Building a nanobody against ThiS

A phenylalanine sits just ahead of the glycine-rich tail of ThiS, a bacterial sulfur carrier protein, and offers a binder a broad aromatic surface. Our binder is a nanobody of 124 residues, numbered straight along the chain rather than by an antibody scheme. Nothing here has been measured: every structure and every outcome is a prediction.

The target: MTIKVNGKDILIEKAVTVKELLEIQKVEMPDYVTVQINDEILDKGDFETLTVKEGDVVEFLYFMGGGAL

The starting nanobody: QVQLQESGGGLVQAGGSLRLSCATSTHDSSKYVMAWFRQAPGKEREFVAVLILADGLSDYANSVKNRFTISRDNAKNTVYLQMNSLKPEDTAVYYCAAKRRIKGAFRPESYSNWGQGTQVTVSS

Backbone model:
Amino acid sequence: MTIKVNGKDILIEKAVTVKELLEIQKVEMPDYVTVQINDEILDKGDFETLTVKEGDVVEFLYFMGGGAL
Amino acid sequence: QVQLQESGGGLVQAGGSLRLSCATSTHDSSKYVMAWFRQAPGKEREFVAVLILADGLSDYANSVKNRFTISRDNAKNTVYLQMNSLKPEDTAVYYCAAKRRIKGAFRPESYSNWGQGTQVTVSS
Repeated sequence: MTIKVNGKDILIEKAVTVKELLEIQKVEMPDYVTVQINDEILDKGDFETLTVKEGDVVEFLYFMGGGAL
Repeated sequence: QVQLQESGGGLVQAGGSLRLSCATSTHDSSKYVMAWFRQAPGKEREFVAVLILADGLSDYANSVKNRFTISRDNAKNTVYLQMNSLKPEDTAVYYCAAKRRIKGAFRPESYSNWGQGTQVTVSS
């Protein structure tokens, strides 16, 4: 399946949770990242259970610099 | 559309503390970025603090860092601003504001949902 992460198309072979996606993408400081999926901020409690779907638009965001990465 | 109502403002001596509250009108507030701004007479509205309700992450203006704390209740219906070690230059009307996206979180012009404001006056 194909998803978009920070504007780049990413091919993944299986459905992954948001927590797994953070690990695959080697996101630095994952405790300080805000996750948006399809323009909605994801509750941190859902990271371990919500799986990404085909065509999802995922953004990893930090406050540093006051905007999206 | 969320409705916001501030409370807890007042007169306090320098070095004192106040806690401001911002009540929200909706149970779906968990999708909001919540912020405090302040405006002193004759000045532009300036950023104070921000909290992302969904993940609990926060940030502060340098002028208030380590003195002010933004927090929320467990139900995410109320956002607080604990203000410690208050200085006369903290005197302003304090506003809470809300938006659904993190982009522009530090800029007052990016917010469309505002409370009415609460006056904080710090005497020397």

That phenylalanine is the target's F63, and at the start the binder's I52, L57 and D59 in CDR2 and F106 in CDR3 gather around it. The binder's I102 lies on the target's strand residues T34 and L61, while its R101 pairs with the target's D39. We compare each candidate with the working design, the best so far. Mutations are always in the binder.

We begin with K103R in CDR3, where the lysine has no stable contact with the target. The candidate ranks better and becomes the working design. The arginine rests against the target's E59 and forms a salt bridge with it, and the binder's R101 now pairs with that glutamate too. Arginine's broad guanidinium group probably engages the carboxylate more readily than lysine's tip.

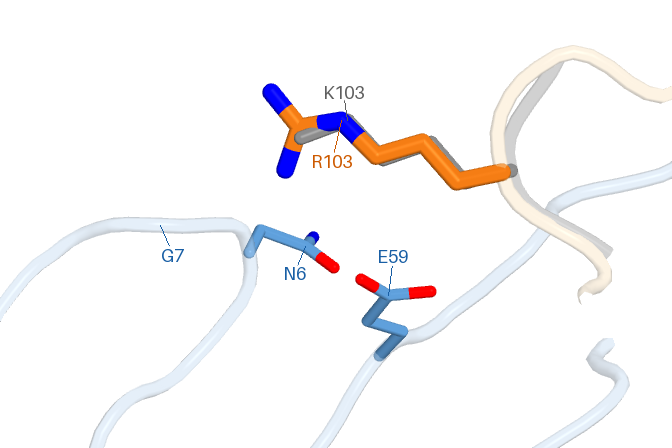
K103R near the target's E59, with the earlier binder overlaid; old side chains are gray, new ones orange and target residues blue. Throughout, dashed lines are the polar contacts of just the one model drawn; the discussion ignores those that don't recur across predictions.

Next comes K31D+I102M. K31, in CDR1, forms a salt bridge with the target's E40. I102 lies against the target's T34, Q36, I41, E59, F60 and L61, with a backbone hydrogen bond to Q36. This ranks far worse, and no reliable complex emerges. Aspartate could repel E40, and flexible methionine could fit the strands less well, but we cannot separate the two.

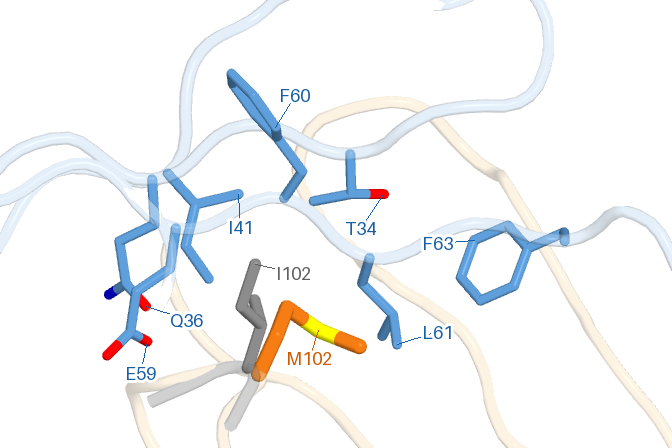
I102M overlaid on the earlier pose, among the target's T34, Q36, I41 and L61.

I102F changes that same strand-facing isoleucine on its own. The result ranks far better, and we carry it forward. Phenylalanine keeps T34, L61 and the bond to Q36, and reaches the target's Y62 and F63. The whole pose shifts: the binder's V50 meets F63, its A54 makes a backbone hydrogen bond with the target's helix residue K44, and its D55 leans on K44. In exchange, A54 leaves I41, L57 leaves F63, and D55 packs less against T34. The ring seems to suit this aromatic patch, though the reseated CDR2 may share in the gain.

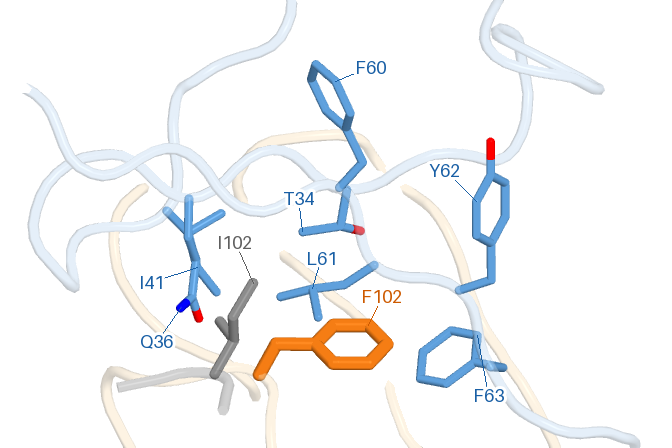
I102F with the target's T34, L61, Y62 and F63.

Now take K31Y+L57Y. In the current pose, K31 hydrogen-bonds to the backbone of the target's I41, and L57 rests on the target's Y32 and V33. The pair ranks far worse, leaving the binder's placement uncertain. Either tyrosine may be too bulky, and the first also removes the lysine's charged donor.

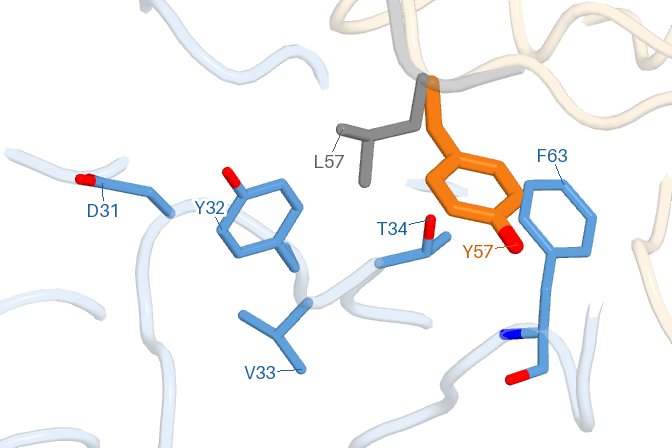
L57Y overlaid on the earlier pose, beside the target's Y32 and V33.

In S30T+A54G, the CDR1 serine only grazes the target's D43, while the alanine makes the backbone bond to K44. Here we get a far worse ranking and no dependable pose. Glycine could still make that bond, but it may loosen the loop; threonine's added branch is another possible cause.

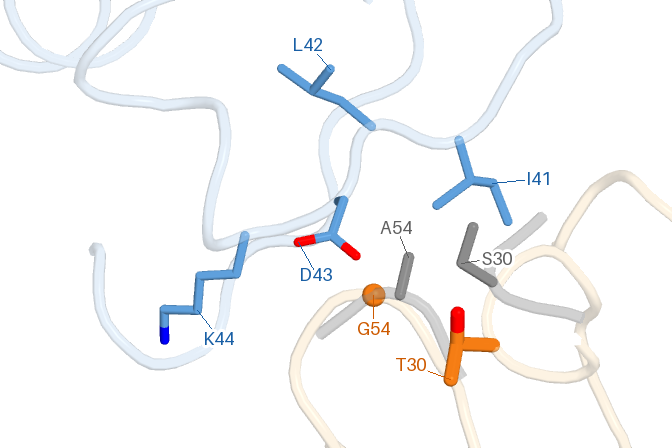
S30T+A54G overlaid on the earlier pose, near the target's D43 and K44.

D59Y replaces a CDR2 aspartate that lies against the target's F63. It ranks far worse, with no trustworthy complex. An aromatic neighbor for F63 sounds attractive, but there may be no room for a ring here.

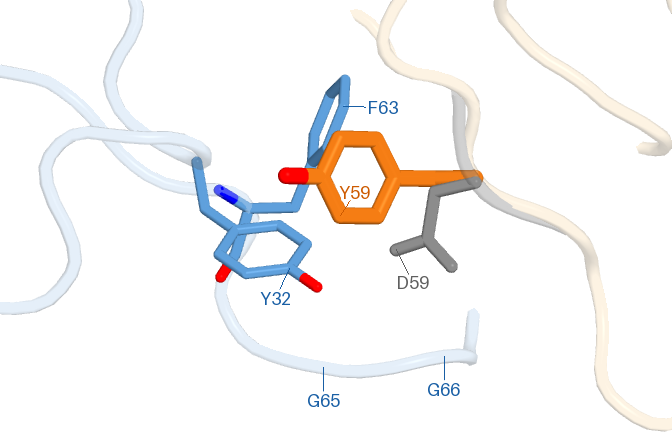
D59Y overlaid on the earlier pose, by the target's F63, G65 and G66.

V50Y+A105G alters a CDR2 valine that presses on F63 and a CDR3 alanine that just brushes it. The ranking is far worse, and the binder finds no clear position. Tyrosine might crowd F63, or glycine might make CDR3 too mobile.

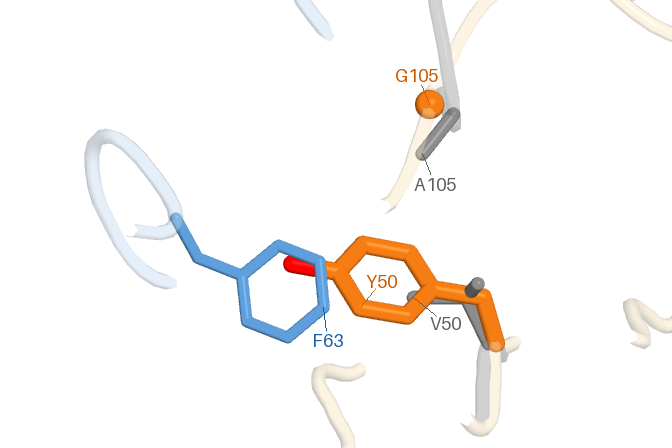
V50Y+A105G overlaid on the earlier pose, around the target's F63.

Consider I52S+R107T. The isoleucine spans the target's I41 and F63, whereas the CDR3 arginine has only a glancing contact with the target's L69. This candidate ranks far worse and yields no convincing pose. A small polar serine would leave hydrophobic surface uncovered, a plausible cause, although R107T is not tested separately.

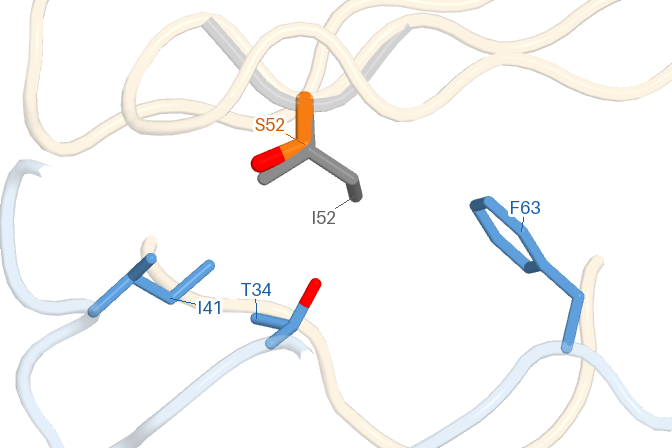
I52S overlaid on the earlier pose, with the target's T34, I41 and F63.

S30T+R100N involves residues at the rim: S30 skims the target's D43, and R100 in CDR3 skims its D39, E40 and I41. Together the mutations rank far worse, without a settled complex. Such faint contacts hardly explain that. Losing a positive charge near an acidic loop may matter, as may the threonine.

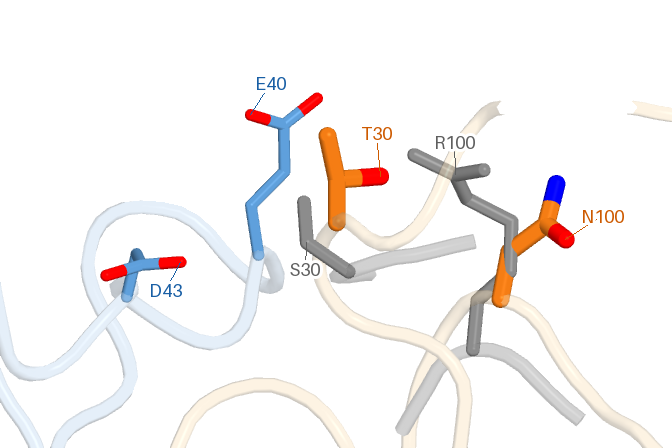
S30T+R100N overlaid on the earlier pose, near the target's E40 and D43.

With K31F+A54Q, we change the residues that hydrogen-bond to the backbone of the target's I41 and K44, respectively. The outcome is a far worse ranking, with the pose in doubt. A phenylalanine side chain cannot donate the lysine's bond, and glutamine may crowd the helix.

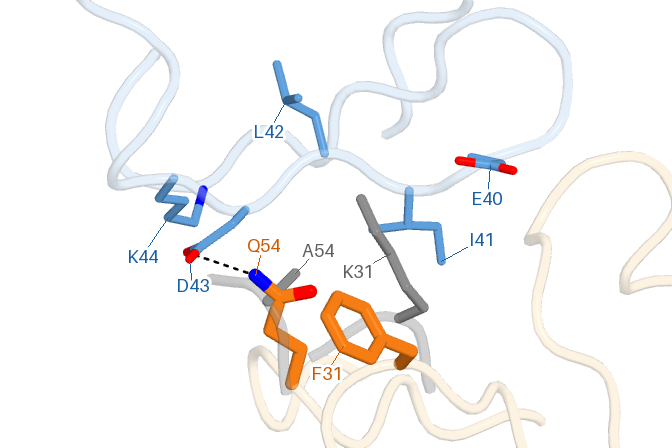
K31F+A54Q beside the target's I41, D43 and K44.

S58D puts a charge on a CDR2 position that scarcely meets F63. It ranks about the same, so we keep the serine. The aspartate is just as marginal to the interface, which probably explains the tolerance.

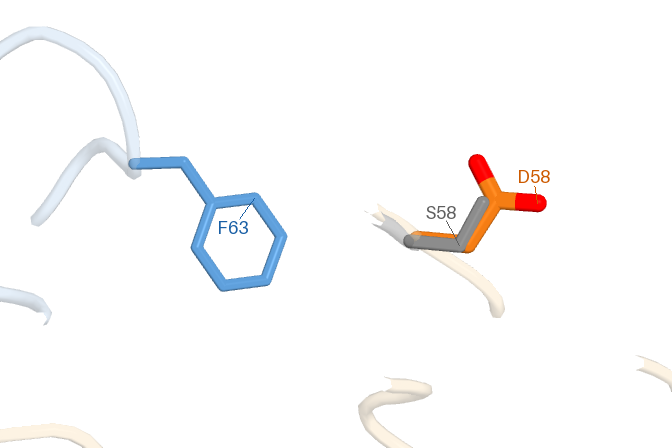
S58D near the target's F63.

Then we have L57N+F102I. The leucine covers the target's Y32 and V33, and the phenylalanine contacts T34, L61, Y62 and F63. This combination ranks far worse. Asparagine stays against Y32 and hydrogen-bonds to T34 and to the backbone of Y32 and V33. Isoleucine keeps most of the ring's partners and adds L69, but loses Y62, while the binder's F106 leaves the target's A68. The new hydrogen bonds apparently do not make up for the lost hydrophobic packing.

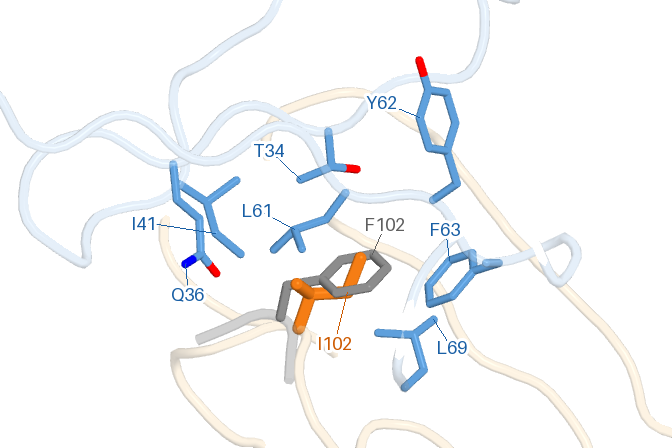
F102I with the target's T34, L61, Y62, F63 and L69.

S58A trims the hydroxyl from the serine at the edge of F63. The ranking is essentially unchanged, and the working design stays. Alanine also makes little contact, and although the binder's F106 slips off A68, position 58 appears to contribute little.

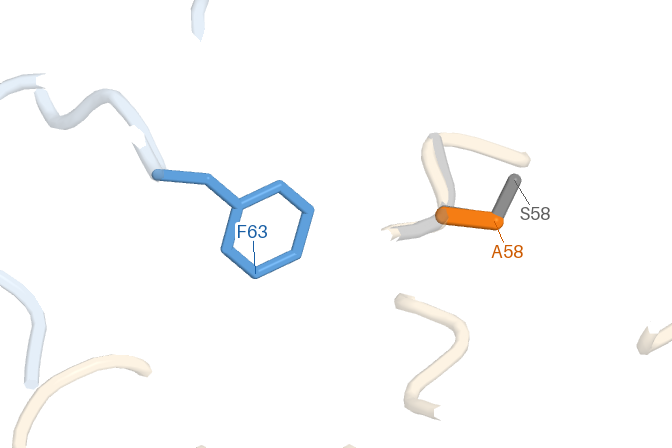
S58A near the target's F63.

D59Q makes the aspartate beside F63 longer and neutral. This ranks far worse, and the binder cannot be placed reliably. Taken with D59Y, it suggests that the position needs a short side chain, a negative charge, or both.

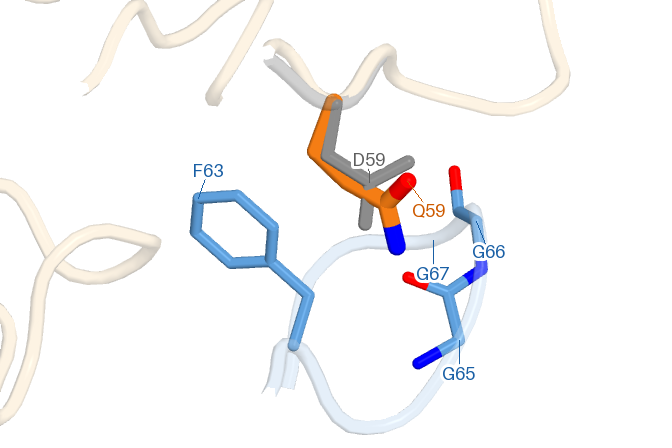
D59Q overlaid on the earlier pose, by the target's F63, G65, G66 and G67.

K31S+L57A shortens both the lysine that reaches the target's I41 backbone and the leucine on its Y32 and V33. The candidate ranks far worse, with no firm pose. The smaller side chains may fall short of their partners, though we cannot say which loss matters more.

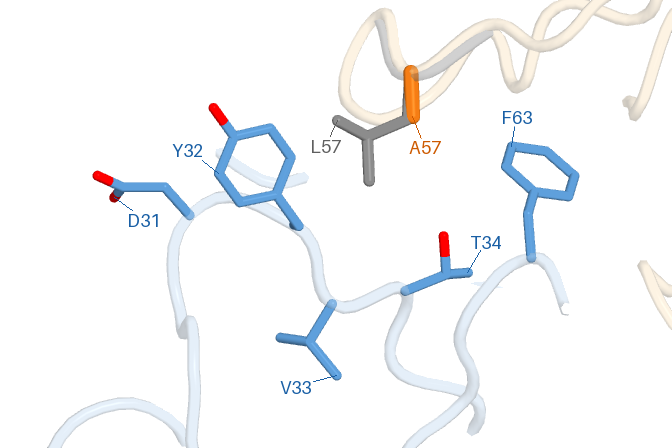
L57A overlaid on the earlier pose, beside the target's Y32 and V33.

F102L swaps the ring that touches T34, L61, Y62 and F63 for an aliphatic branch. By itself, it ranks far worse. Leucine keeps the backbone bond to Q36 but settles on the target's T34, Q36, E59 and F60, and the pose shifts. The binder's V50 loses F63, and its A54 trades the K44 bond for packing on I41. Its D55 moves against T34 and forms a salt bridge with K44. Much of this reverses what I102F did, so the ring probably holds the favored pose in place.

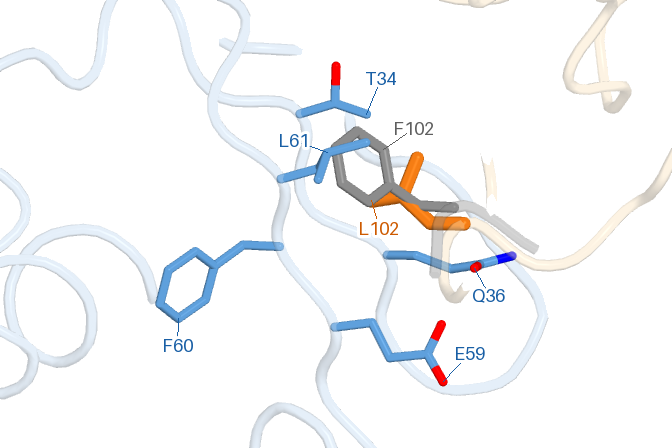
F102L with the earlier binder overlaid, among the target's T34, Q36, E59, F60 and L61.

In L57I+R101N, the leucine lies on the target's Y32 and V33, and the arginine forms the salt bridge with its D39. We see a far worse ranking. Isoleucine preserves the leucine's contacts and adds F63, while asparagine only brushes Q36, D39 and I41. The lost salt bridge is the likelier cause, although neither mutation is isolated.

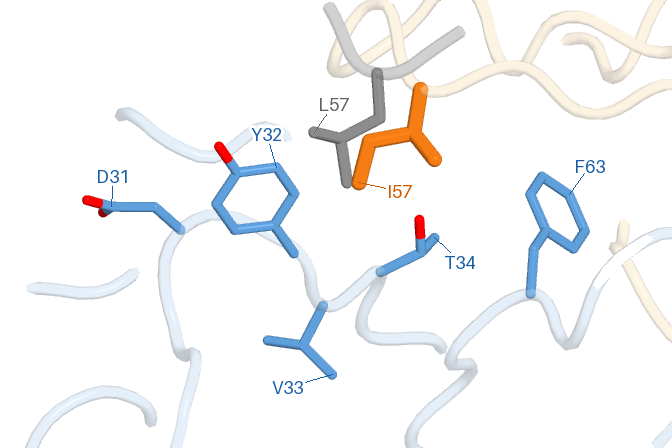
L57I with the target's Y32, V33 and F63.

D55T+F102I changes the aspartate that hydrogen-bonds to T34 and leans on K44, along with the ring beside Y62 and F63. It ranks far worse, and no credible complex forms. Losing the ring may be enough to explain this, so we learn little about threonine.

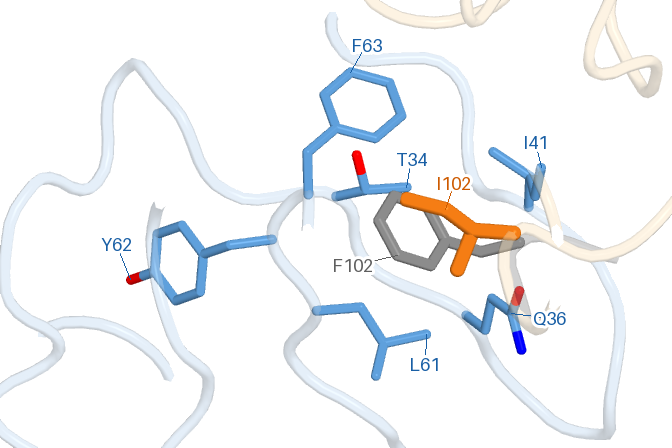
F102I among the target's T34, L61, Y62 and F63.

D55N+F106Y takes that same aspartate, with its T34 and K44 contacts, and the CDR3 phenylalanine lying on the target's F63, G67 and A68. This candidate ranks better and becomes the working design. Asparagine keeps the bond to T34 and the packing on K44. Tyrosine retains the old ring's partners, adds L69 and hydrogen-bonds to the backbone of the target's M64. The binder's framework residue F47 now meets G67, and its D59 touches G65 and bonds to that backbone. The added hydroxyl may help anchor the tail, but the credit belongs to the pair.

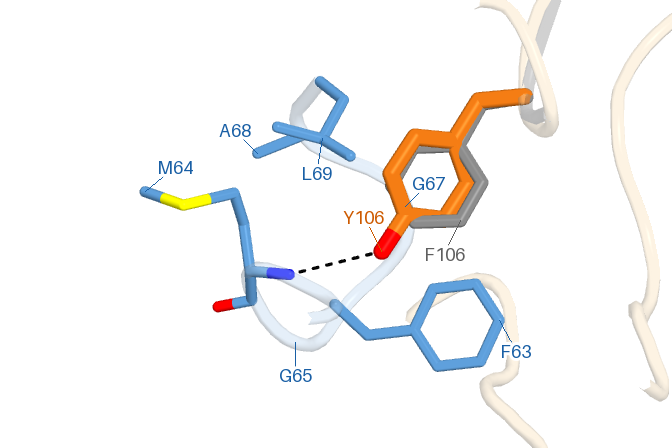
F106Y with the target's F63, M64, G67, A68 and L69.

The best design overall therefore carries D55N+I102F+K103R+F106Y. It ranks far better than the start, and its interface is predicted with confidence.

Its sequence: QVQLQESGGGLVQAGGSLRLSCATSTHDSSKYVMAWFRQAPGKEREFVAVLILANGLSDYANSVKNRFTISRDNAKNTVYLQMNSLKPEDTAVYYCAAKRRFRGAYRPESYSNWGQGTQVTVSS

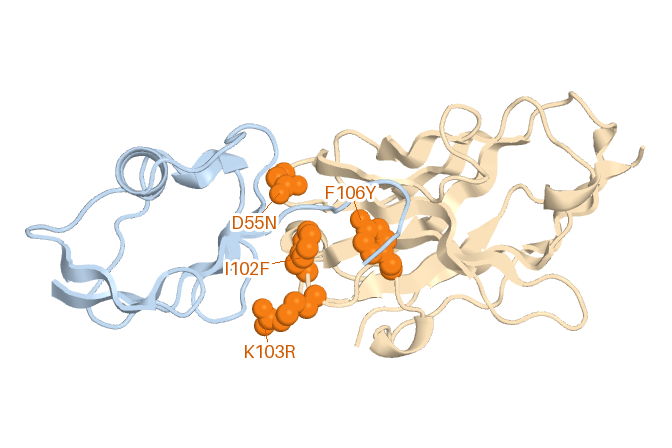
The final complex, with the target in pale blue, the binder in pale orange and the changed side chains as orange spheres.

So what does ThiS want from a binder? The predictions favor a close, largely hydrophobic surround for the target's F63, built from the binder's V50, I52, F102 and Y106. The clearest preference is phenylalanine at 102, reaching across the target's T34, L61, Y62 and F63; isoleucine and leucine both rank far lower. They also favor arginines at binder positions 101 and 103, facing the target's D39 and E59.

Along the target's tail, the favored design uses Y106 and a short, acidic D59 to hydrogen-bond with exposed backbone. Elsewhere it keeps L57 on the target's Y32 and V33, a small A54 against K44, and a polar N55 bonded to T34. Its framework contributes too, with K76 pairing with the target's D43. Binder position 58 tolerates either substitution tried, without gain.

The predictions argue against removing the ring at 102 or putting tyrosine or glutamine at 59. They also discourage replacing the binder's K31 or L57, enlarging V50, shrinking I52, or removing the charge of R100 or R101, though these cautions rest on paired mutations and are less certain.